An arginine stands out at this site, two positions along a loop from an aspartate, so that opposite charges lie almost side by side. The loop belongs to the target, the MPN domain of UPF0758 protein Tbd_2588 from Thiobacillus denitrificans, and the binder is an antibody Fv. Structures and binding changes alike are computed, not measured at the bench.

Target sequence: ALSSPAAVRDYLRLILRDKEYEVFCCVFLNAQNRVIAVEELFRGTLTQTSVYPREIVKRALAHNAAAMILAHNHPSGVNEPSQADRSLTRRLAEALALVDIRVLDHFIIAGASALSFAEAGHL

Starting binder: VH: EVQLVESGGGLVQPGGSLRLSCAASGFTFSKRGMNWVRQAPGKGLEWVGQIRSKLNSYTTHYAESVKGRFTISRDDSKNSLYLQMNSLKTEDTAVYYCARNNYNPHNIIKYWGQGTTVTVSS VL: DIVMTQTPLSLSVTPGQPASISCKSSQSPLAKLISKWLNWVLQKPGQSPQRLIYELSKRDSGVPDRFSGSGSGTDFTLKISRVEAEDVGVYYCMQDLADPTFGQGTKLEIK

The two are predicted to dock like this:
């Protein structure tokens, strides 16, 4: 099952690496950091106006999540977060924190590679 | 100002029960997860358990050392957190603190009460 | 459980001199994430714990800039550049990524 960062990263690479468009996914975790659901929530270019914190919070609460991992792909193969990616991630983390839901990481899937916001110091 | 005030500590025999309370003020209690942390005499800090907010369905989870014996509950109308301790053991002897999560996403435990002392001995 | 191990367990420092406290976390599947959830807590004599450093290196409000936190992987350090009398107490590292766990504590005393 998906009980480690390596397993989650590998799974996300598998489902996202070959998509020709950007997809935003959320991995919902319980208080023991075990995966309880994975949802694809948005398709298309990610902007602050295309991924709404209110909707992410609603989904997280519906799953009774205690924590989350965010993910999206870059079809271009660029393995770096844009300013929009960083701003969106910050906004989501802040919104979820108000309801005691923690964002543990955000992965960018670019071909065979996966960048971790947490490991890169962006989170 | 955030204030957390624990009460209900005392002397109890092994196998006995005790209920601790924590009175909270200075924040919207119903919106925050709450924790119990303890400190045995001459020892370090040990997390005991957590109860989440109303929006998170008041779910609880516990350190393995207390699971099945301790129950965390809350009464949002009284801004109060509770720890029901059953089947007490001498190793449960400690100062018990209530502690509050913070708004910052990476900043879970920030505010601590003054503690209440529980002594479990024959 | 993520085990946090501190060294030294006791430290005696001449006022004005630096101090350094080391904290190691056990390996875990989540070990690379621990730094964002690494905290330092100070318990002064007769007082409740108070948070000093969060997110590895960020000082809480009111904490003097002589305190600094750093680290990578599973190895973390709290440094005090110039120890003062008010710094006495027990310092704990703590991870809050999963169920919180604390190091054993490092007692800081003044020579």
């Amino acid at each position: 099952a998906l009980s480690s960062p390596a397993a989650v990263r590998d799974y996300l690479r598998l489902i996202l690496r070959d998509k020709e468009y950007e997809v935003f996914c959320c991995v919902f975790l319980n208080a023991q950091n075990r995966v309880i659901a994975v949802e694809e929530l948005f398709r298309g270019t990610l902007t602050q106006t295309s991924v709404y914190p209110r909707e992410i919070v609603k989904r997280a609460l519906a799953h009774n999540a205690a924590a989350m991992i965010l993910a999206h792909n870059h079809p271009s193969g660029v393995n770096e977060p844009s300013q929009a990616d960083r701003s969106l991630t910050r906004r989501l983390a802040e919104a979820l924190a108000l309801v005691d839901i923690r964002v543990l990481d955000h992965f960018i899937i670019a071909g065979a590679s996966a960048l971790s916001f947490a490991e890169a110091g962006h989170l | 100002e955030v204030q957390l005030v624990e009460s209900g500590g005392g002397l109890v025999q092994p196998g006995g029960s005790l209920r601790l309370s924590c009175a909270a003020s200075g924040f919207t209690f119903s919106k925050r997860g709450m924790n119990w942390v303890r400190q045995a005499p001459g020892k370090g800090l040990e997390w005991v358990g957590q109860i989440r907010s109303k929006l998170n369905s008041y779910t609880t989870h516990y350190a393995e050392s207390v699971k099945g014996r301790f129950t965390i509950s809350r009464d949002d109308s009284k801004n109060s957190l509770y720890l029901q301790m059953n089947s007490l053991k001498t190793e449960d002897t400690a100062v018990y603190y209530c502690a509050r999560n913070n708004y910052n996403p990476h900043n879970i435990i920030k505010y601590w009460g003054q503690g209440t002392t529980v002594t479990v001995s024959s | 459980d993520i085990v946090m191990t501190q060294t030294p367990l006791s430290l005696s420092v001449t006022p004005g001199q630096p101090a350094s406290i080391s904290c190691k976390s056990s390996q875990s599947p989540l070990a690379k994430l621990i730094s964002k959830w690494l905290n330092w807590v100070l318990q002064k004599p007769g007082q409740s714990p108070q948070r000093l450093i969060y997110e590895l290196s960020k000082r809480d409000s009111g904490v003097p800039d002589r305190f600094s936190g750093s680290g990578s992987g599973t190895d973390f350090t709290l440094k005090i550049s110039r120890v003062e009398a008010e710094d006495v107490g027990v310092y704990y590292c703590m991870q809050d990524l999963a169920d919180p766990t604390f190091g054993q504590g490092t007692k800081l005393e003044i020579k």

Binder residues carry H: for the heavy chain or L: for the light chain and are numbered sequentially along each, not by an antibody convention. Target residues, such as that pair, R102 and D100, have no prefix. Each variant is made from and compared with the parent sequence, the best design so far, and a mutation is carried forward only where stated.

The first variant changes N to Q at position H:56, in CDR-H2, where the asparagine hydrogen-bonds to the backbone of V99. The predicted verdict on binding: greatly worsened. No reliable pose emerges for the complex. Glutamine keeps the amide but holds it one carbon farther out, which probably spoils its alignment with a backbone that has little freedom to adjust.

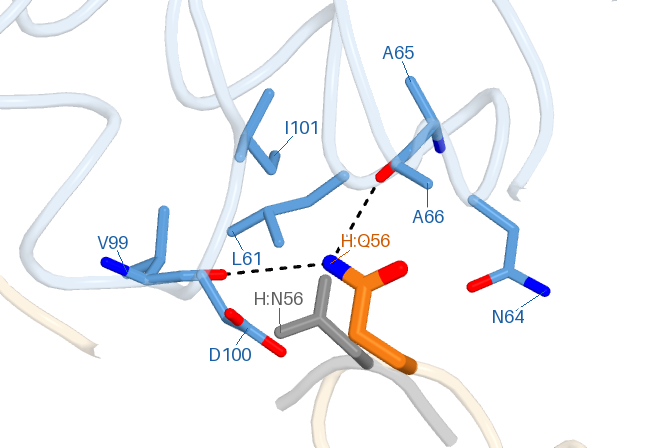
N to Q at H:56 near V99 and D100, with the old side chain gray, the new one orange and target residues blue. Each close-up shows one of several predicted models, with close polar atoms joined by dashes; only those that persist from model to model count as bonds in the text.

In CDR-L3, L to Q at position L:97 replaces a leucine that rests against L104 and makes a backbone hydrogen bond to R102. The affinity predicted with glutamine trails that of the parent sequence. The binder's placement becomes uncertain. Either residue can offer the backbone bond, so the likelier cost is a polar amide facing the nonpolar L104.

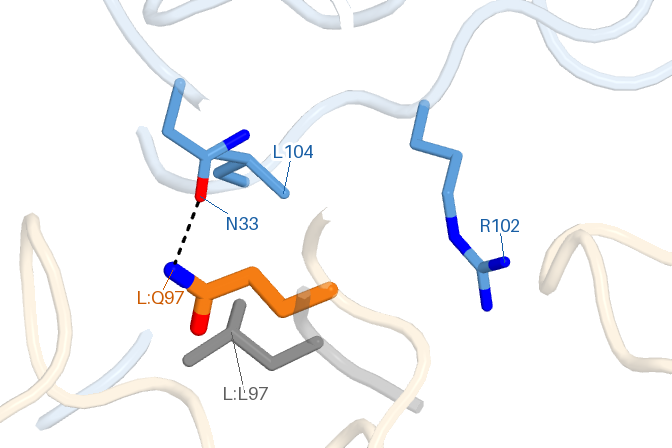
L to Q at L:97, with N33, R102 and L104.

The mutation R to L at position H:32, in CDR-H1, replaces an arginine that forms a salt bridge with D100. This variant is expected to be a weaker binder than the parent sequence. Its contacts cannot be assigned with confidence, but leucine has no charge and presumably leaves D100 without a positive partner.

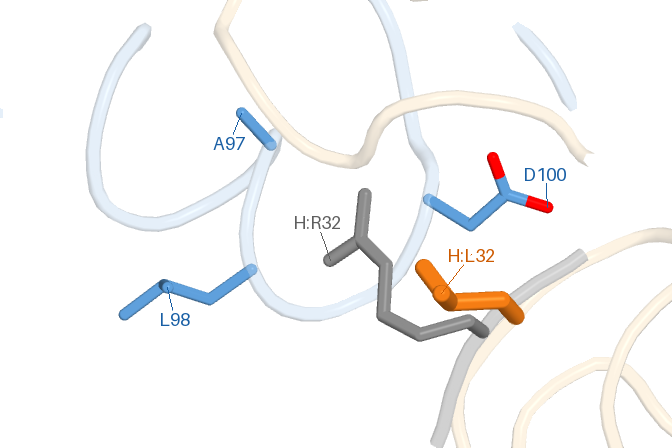
R to L at H:32, with A97, L98 and D100.

In CDR-L1, P to L at position L:29 exchanges a proline that lies against S4. The predicted outcome is a large loss of affinity. The complex has no well-defined arrangement. Proline's ring restricts the backbone, and leucine may relax the loop or prove too bulky beside S4.

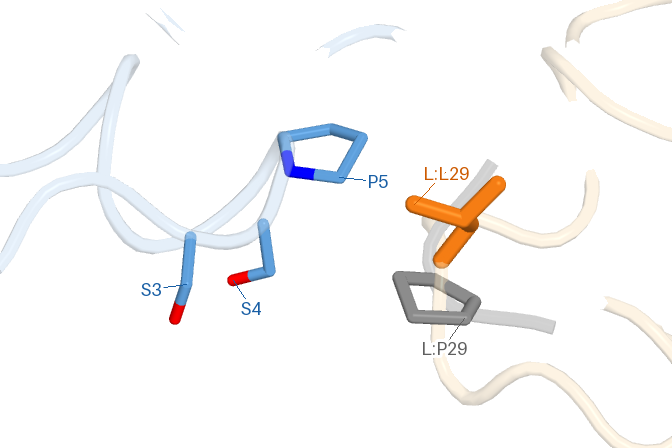
P to L at L:29, with S3, S4 and P5.

The change R to I at position H:52 concerns a CDR-H2 arginine that touches A66 and hydrogen-bonds to the backbones of A65 and D100. The computed verdict is that binding worsens sharply. No dependable pose is found. Isoleucine is shorter and has no side-chain donors, so it probably cannot bridge those two stretches of target backbone.

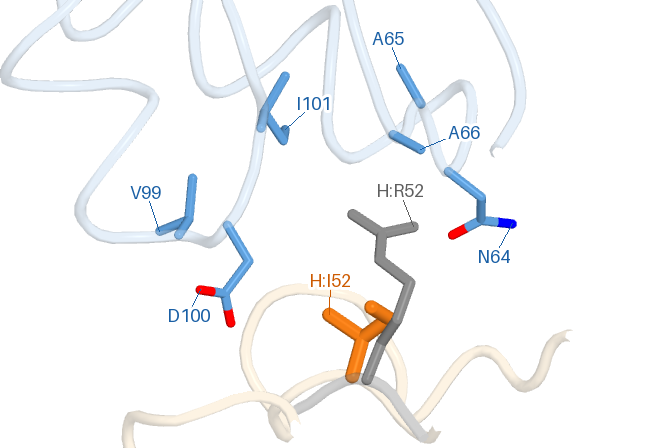
R to I at H:52, with A65, A66 and D100.

With P to I at position L:29, the proline beside S4 gives way to a side chain that branches close to the backbone. The modelled affinity falls far behind that of the parent sequence. The pose is unresolved, suggesting that nonpolar character and branching do not reproduce the shape of the ring.

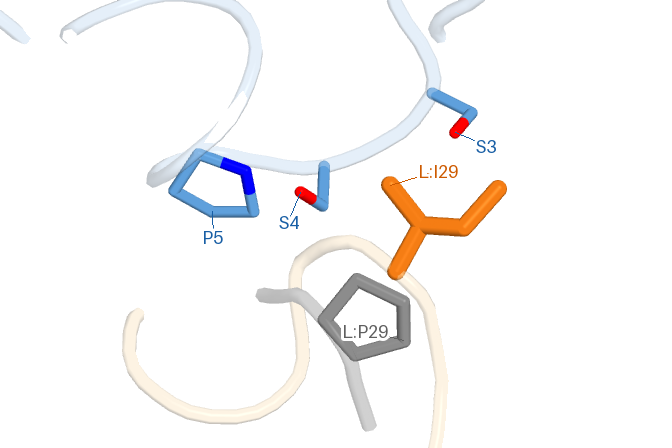
P to I at L:29, with S3, S4 and P5.

The mutation K to E at position L:32 reverses the charge of a CDR-L1 lysine that lies against E119 and forms a salt bridge with it. The variant is predicted to be a much weaker binder than the parent sequence. No trustworthy contacts can be read, but repulsion between two carboxylates is a plausible cause.

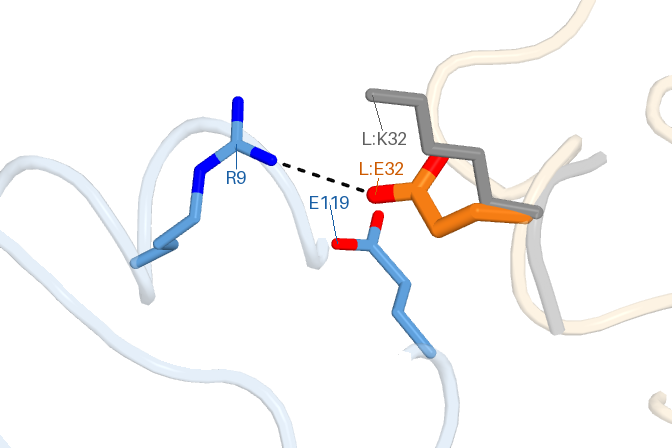
K to E at L:32, with R9 and E119.

In the same loop, W to F at position L:37 replaces a tryptophan that lies across R102 and L104. Here the prediction is a large loss of affinity. The binder has no clear position on the target. Phenylalanine is still aromatic, but its single ring may be too small to cover both residues.

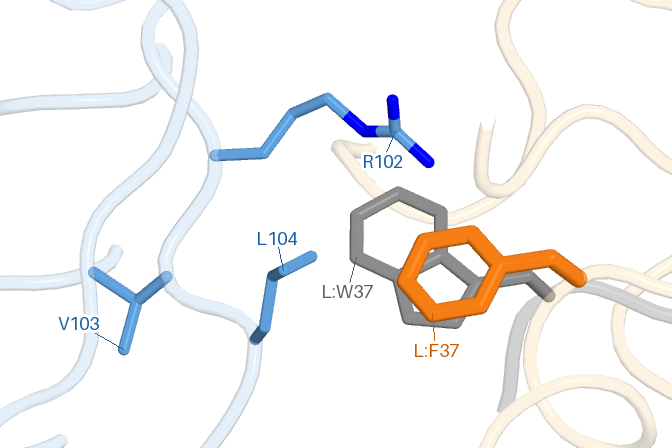
W to F at L:37, with R102, V103 and L104.

In CDR-H3, P to V at position H:105 replaces a proline in contact with A97. The predicted verdict on binding: improved. Valine sits against A93 and E94, about a turn earlier on the same helix. Elsewhere, L:K36 loses its packing against L123 and L:D96 its backbone hydrogen bond to R102. A compact side chain on a freer backbone may fit the helix well enough to outweigh these losses. This variant becomes the parent sequence.

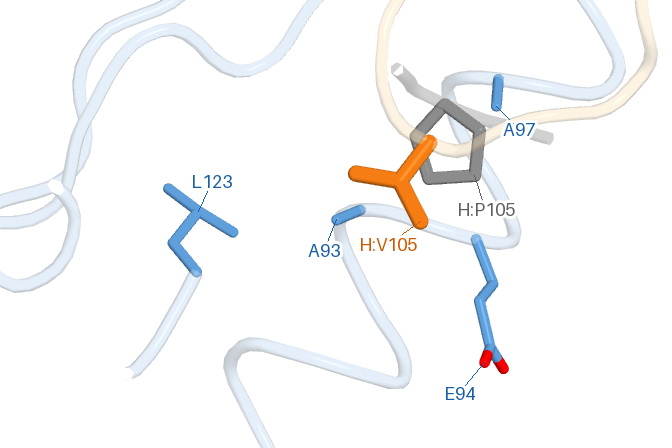
P to V at H:105, with A93, E94 and A97.

On that background, P to T at position L:29 puts a small polar residue where proline meets S4. The expected affinity lies far below that of the parent sequence, and no convincing pose results. Since leucine, isoleucine and threonine all fare poorly, loss of proline's backbone constraint is a likelier explanation than bulk alone.

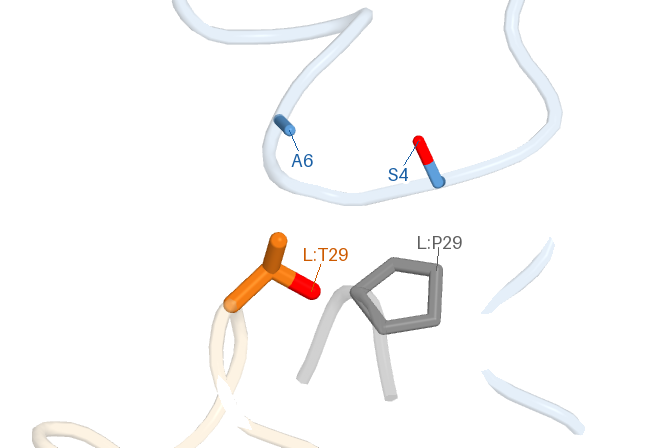
P to T at L:29, overlaid on the parent's pose, with S4 and A6.

The mutation V to W at position H:105 places a large aromatic group where valine touches A93 and E94. This variant is modelled as a far weaker binder than the parent sequence. Its binding geometry is uncertain. The space against the helix seems to accept proline and suit valine, but to leave too little room for an indole.

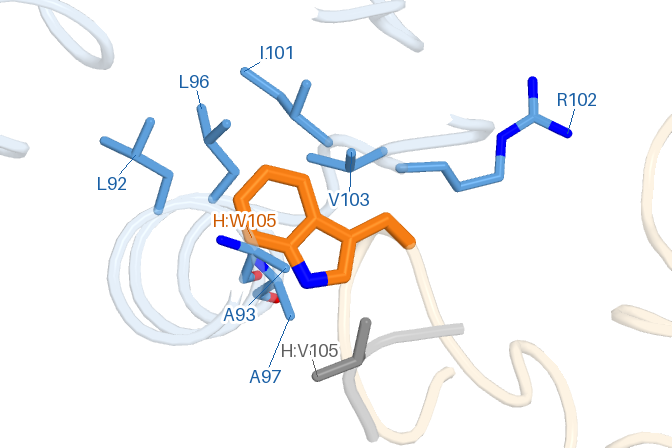
V to W at H:105, overlaid on the parent's pose, with A93, L96 and A97.

In CDR-H1, G to R at position H:33 replaces a glycine whose backbone hydrogen-bonds to D100. The predicted outcome is a gain of affinity. Arginine lies against D100, forms a salt bridge with it and hydrogen-bonds to its backbone, although it also approaches the like charge of R102. D100 gains a salt bridge from H:R52 and a hydrogen bond from H:N107, and H:L55 now touches V99. The H:R32 salt bridge to D100 is lost, as is the packing of H:Y103 against L98. The fuller network around D100 probably more than repays these costs, and the mutation joins the parent sequence.

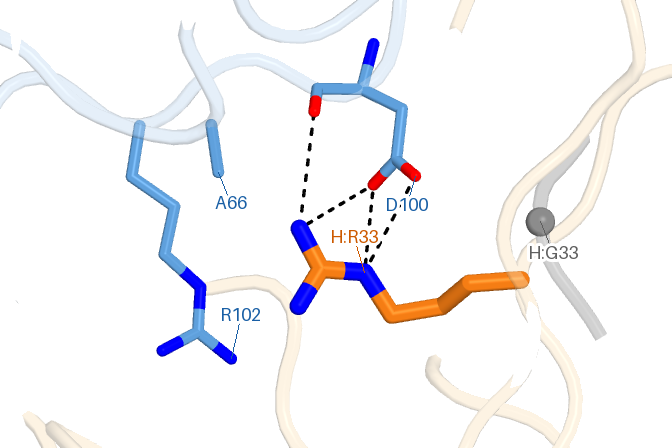
G to R at H:33, with A66, D100 and R102.

The change D to T at position L:96 alters a CDR-L3 aspartate that, in the current parent sequence, holds R102 by a salt bridge and a backbone hydrogen bond. The computed verdict on binding: much worse. Threonine keeps only the backbone bond. H:H61 gains contact with A31, but H:L55 parts from L61 and V99, and H:V105 from A93. The negative charge probably helps to seat the whole Fv, perhaps by offsetting the closeness of R102 to H:R33.

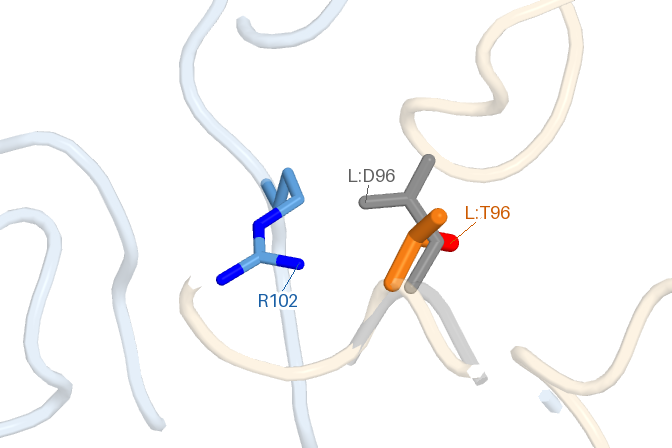
D to T at L:96, with R102.

In CDR-L1, L to M at position L:33 replaces a leucine that rests against D105. The affinity expected with methionine trails that of the parent sequence. The new side chain touches P5 and L104 instead, while H:Y103 regains L98 and H:N107 loses a hydrogen bond to R102. The flexible, unbranched chain may shift the fit at the expense of that bond, though the contacts do not settle the cause.

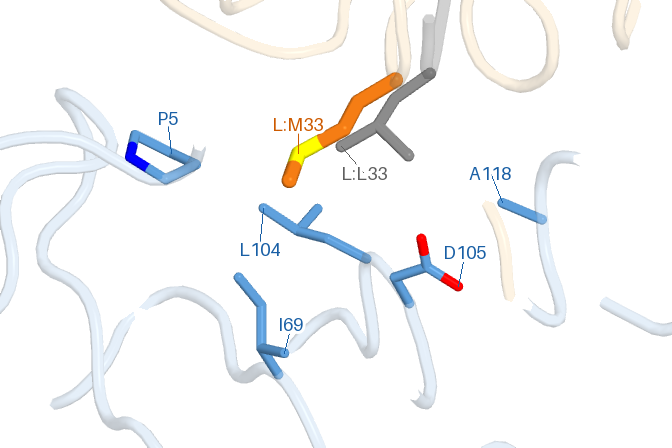
L to M at L:33, with P5, L104 and D105.

The mutation L to W at position L:97 enlarges a residue whose backbone now hydrogen-bonds to both N33 and R102. The variant is predicted to bind far more weakly than the parent sequence. It cannot be placed reliably, and the indole may crowd the close approach those bonds require. Together with the glutamine result, this suggests a need for a nonpolar side chain of moderate size.

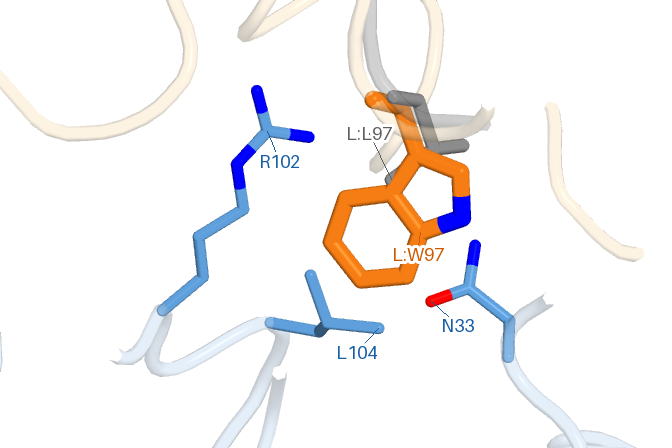
L to W at L:97, overlaid on the parent's pose, with N33, R102 and L104.

With R to N at position H:33, a neutral amide replaces the arginine that sits near R102 and engages D100 through packing, a salt bridge and a bond to its backbone. The computed outcome is a large loss of affinity. No clear pose remains. Asparagine removes any repulsion from R102, but apparently lacks the reach and charge that D100 rewards.

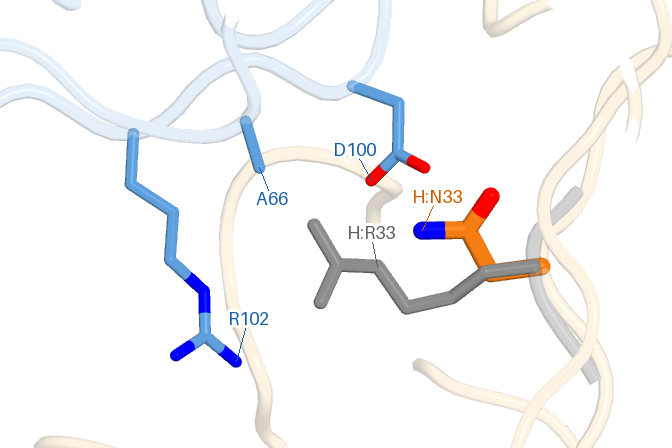
R to N at H:33, overlaid on the parent's pose, with A66, D100 and R102.

In CDR-H3, I to T at position H:108 changes a residue with no persistent contact with the target. The predicted verdict is that binding improves. Threonine makes no lasting contact either, although the framework residue H:H61 comes to rest against A31. That contact also appears with threonine at L:96, so it does not explain the gain by itself, and an indirect effect on loop shape is only a possibility. The mutation is kept.

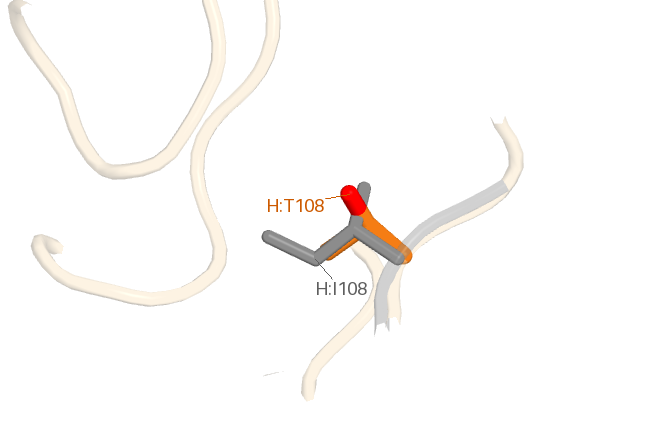
I to T at H:108, with no target residue near enough to be drawn.

The best design overall carries P to V at position H:105, G to R at position H:33 and I to T at position H:108. It is predicted to bind far better than the starting binder, and its interface is modelled with confidence.

Final binder: VH: EVQLVESGGGLVQPGGSLRLSCAASGFTFSKRRMNWVRQAPGKGLEWVGQIRSKLNSYTTHYAESVKGRFTISRDDSKNSLYLQMNSLKTEDTAVYYCARNNYNVHNTIKYWGQGTTVTVSS VL: DIVMTQTPLSLSVTPGQPASISCKSSQSPLAKLISKWLNWVLQKPGQSPQRLIYELSKRDSGVPDRFSGSGSGTDFTLKISRVEAEDVGVYYCMQDLADPTFGQGTKLEIK

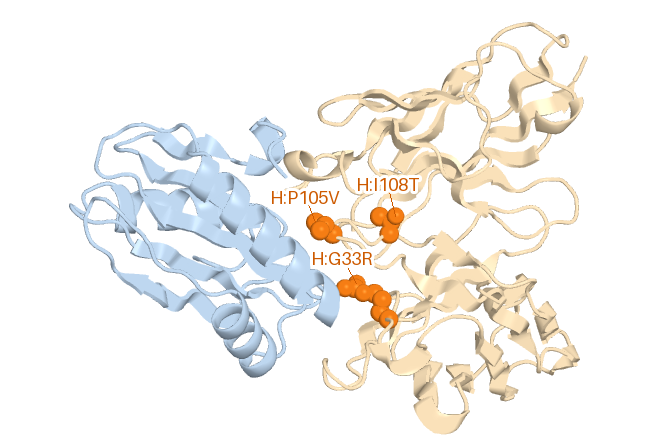
The whole final complex, with the target pale blue, the binder pale orange and the side chains that differ from the start as orange spheres.

The predictions favor a binder that answers both charges of the target's loop. D100 takes long, positive side chains at H:33 and H:52, the latter also reaching the backbone of A65. R102 takes a carboxylate at L:96 and the broad ring of tryptophan at L:37, which covers L104 as well. H:N107 hydrogen-bonds to both charged residues, and the short amide of H:N56 meets the backbone of V99.

Around this center, the predictions favor closely sized side chains: valine at H:105 against A93 and E94, leucine at L:97 against L104, and leucine at L:33 against D105. They also prefer proline at L:29 beside S4, a positive charge at L:32 for E119 and, for reasons the contacts leave open, threonine over isoleucine at H:108. The changes they disfavor are leaving a target charge without its partner, facing E119 with an acid, replacing the L:29 proline, lengthening H:56, shrinking L:37, making L:97 polar, and putting tryptophan at H:105 or L:97.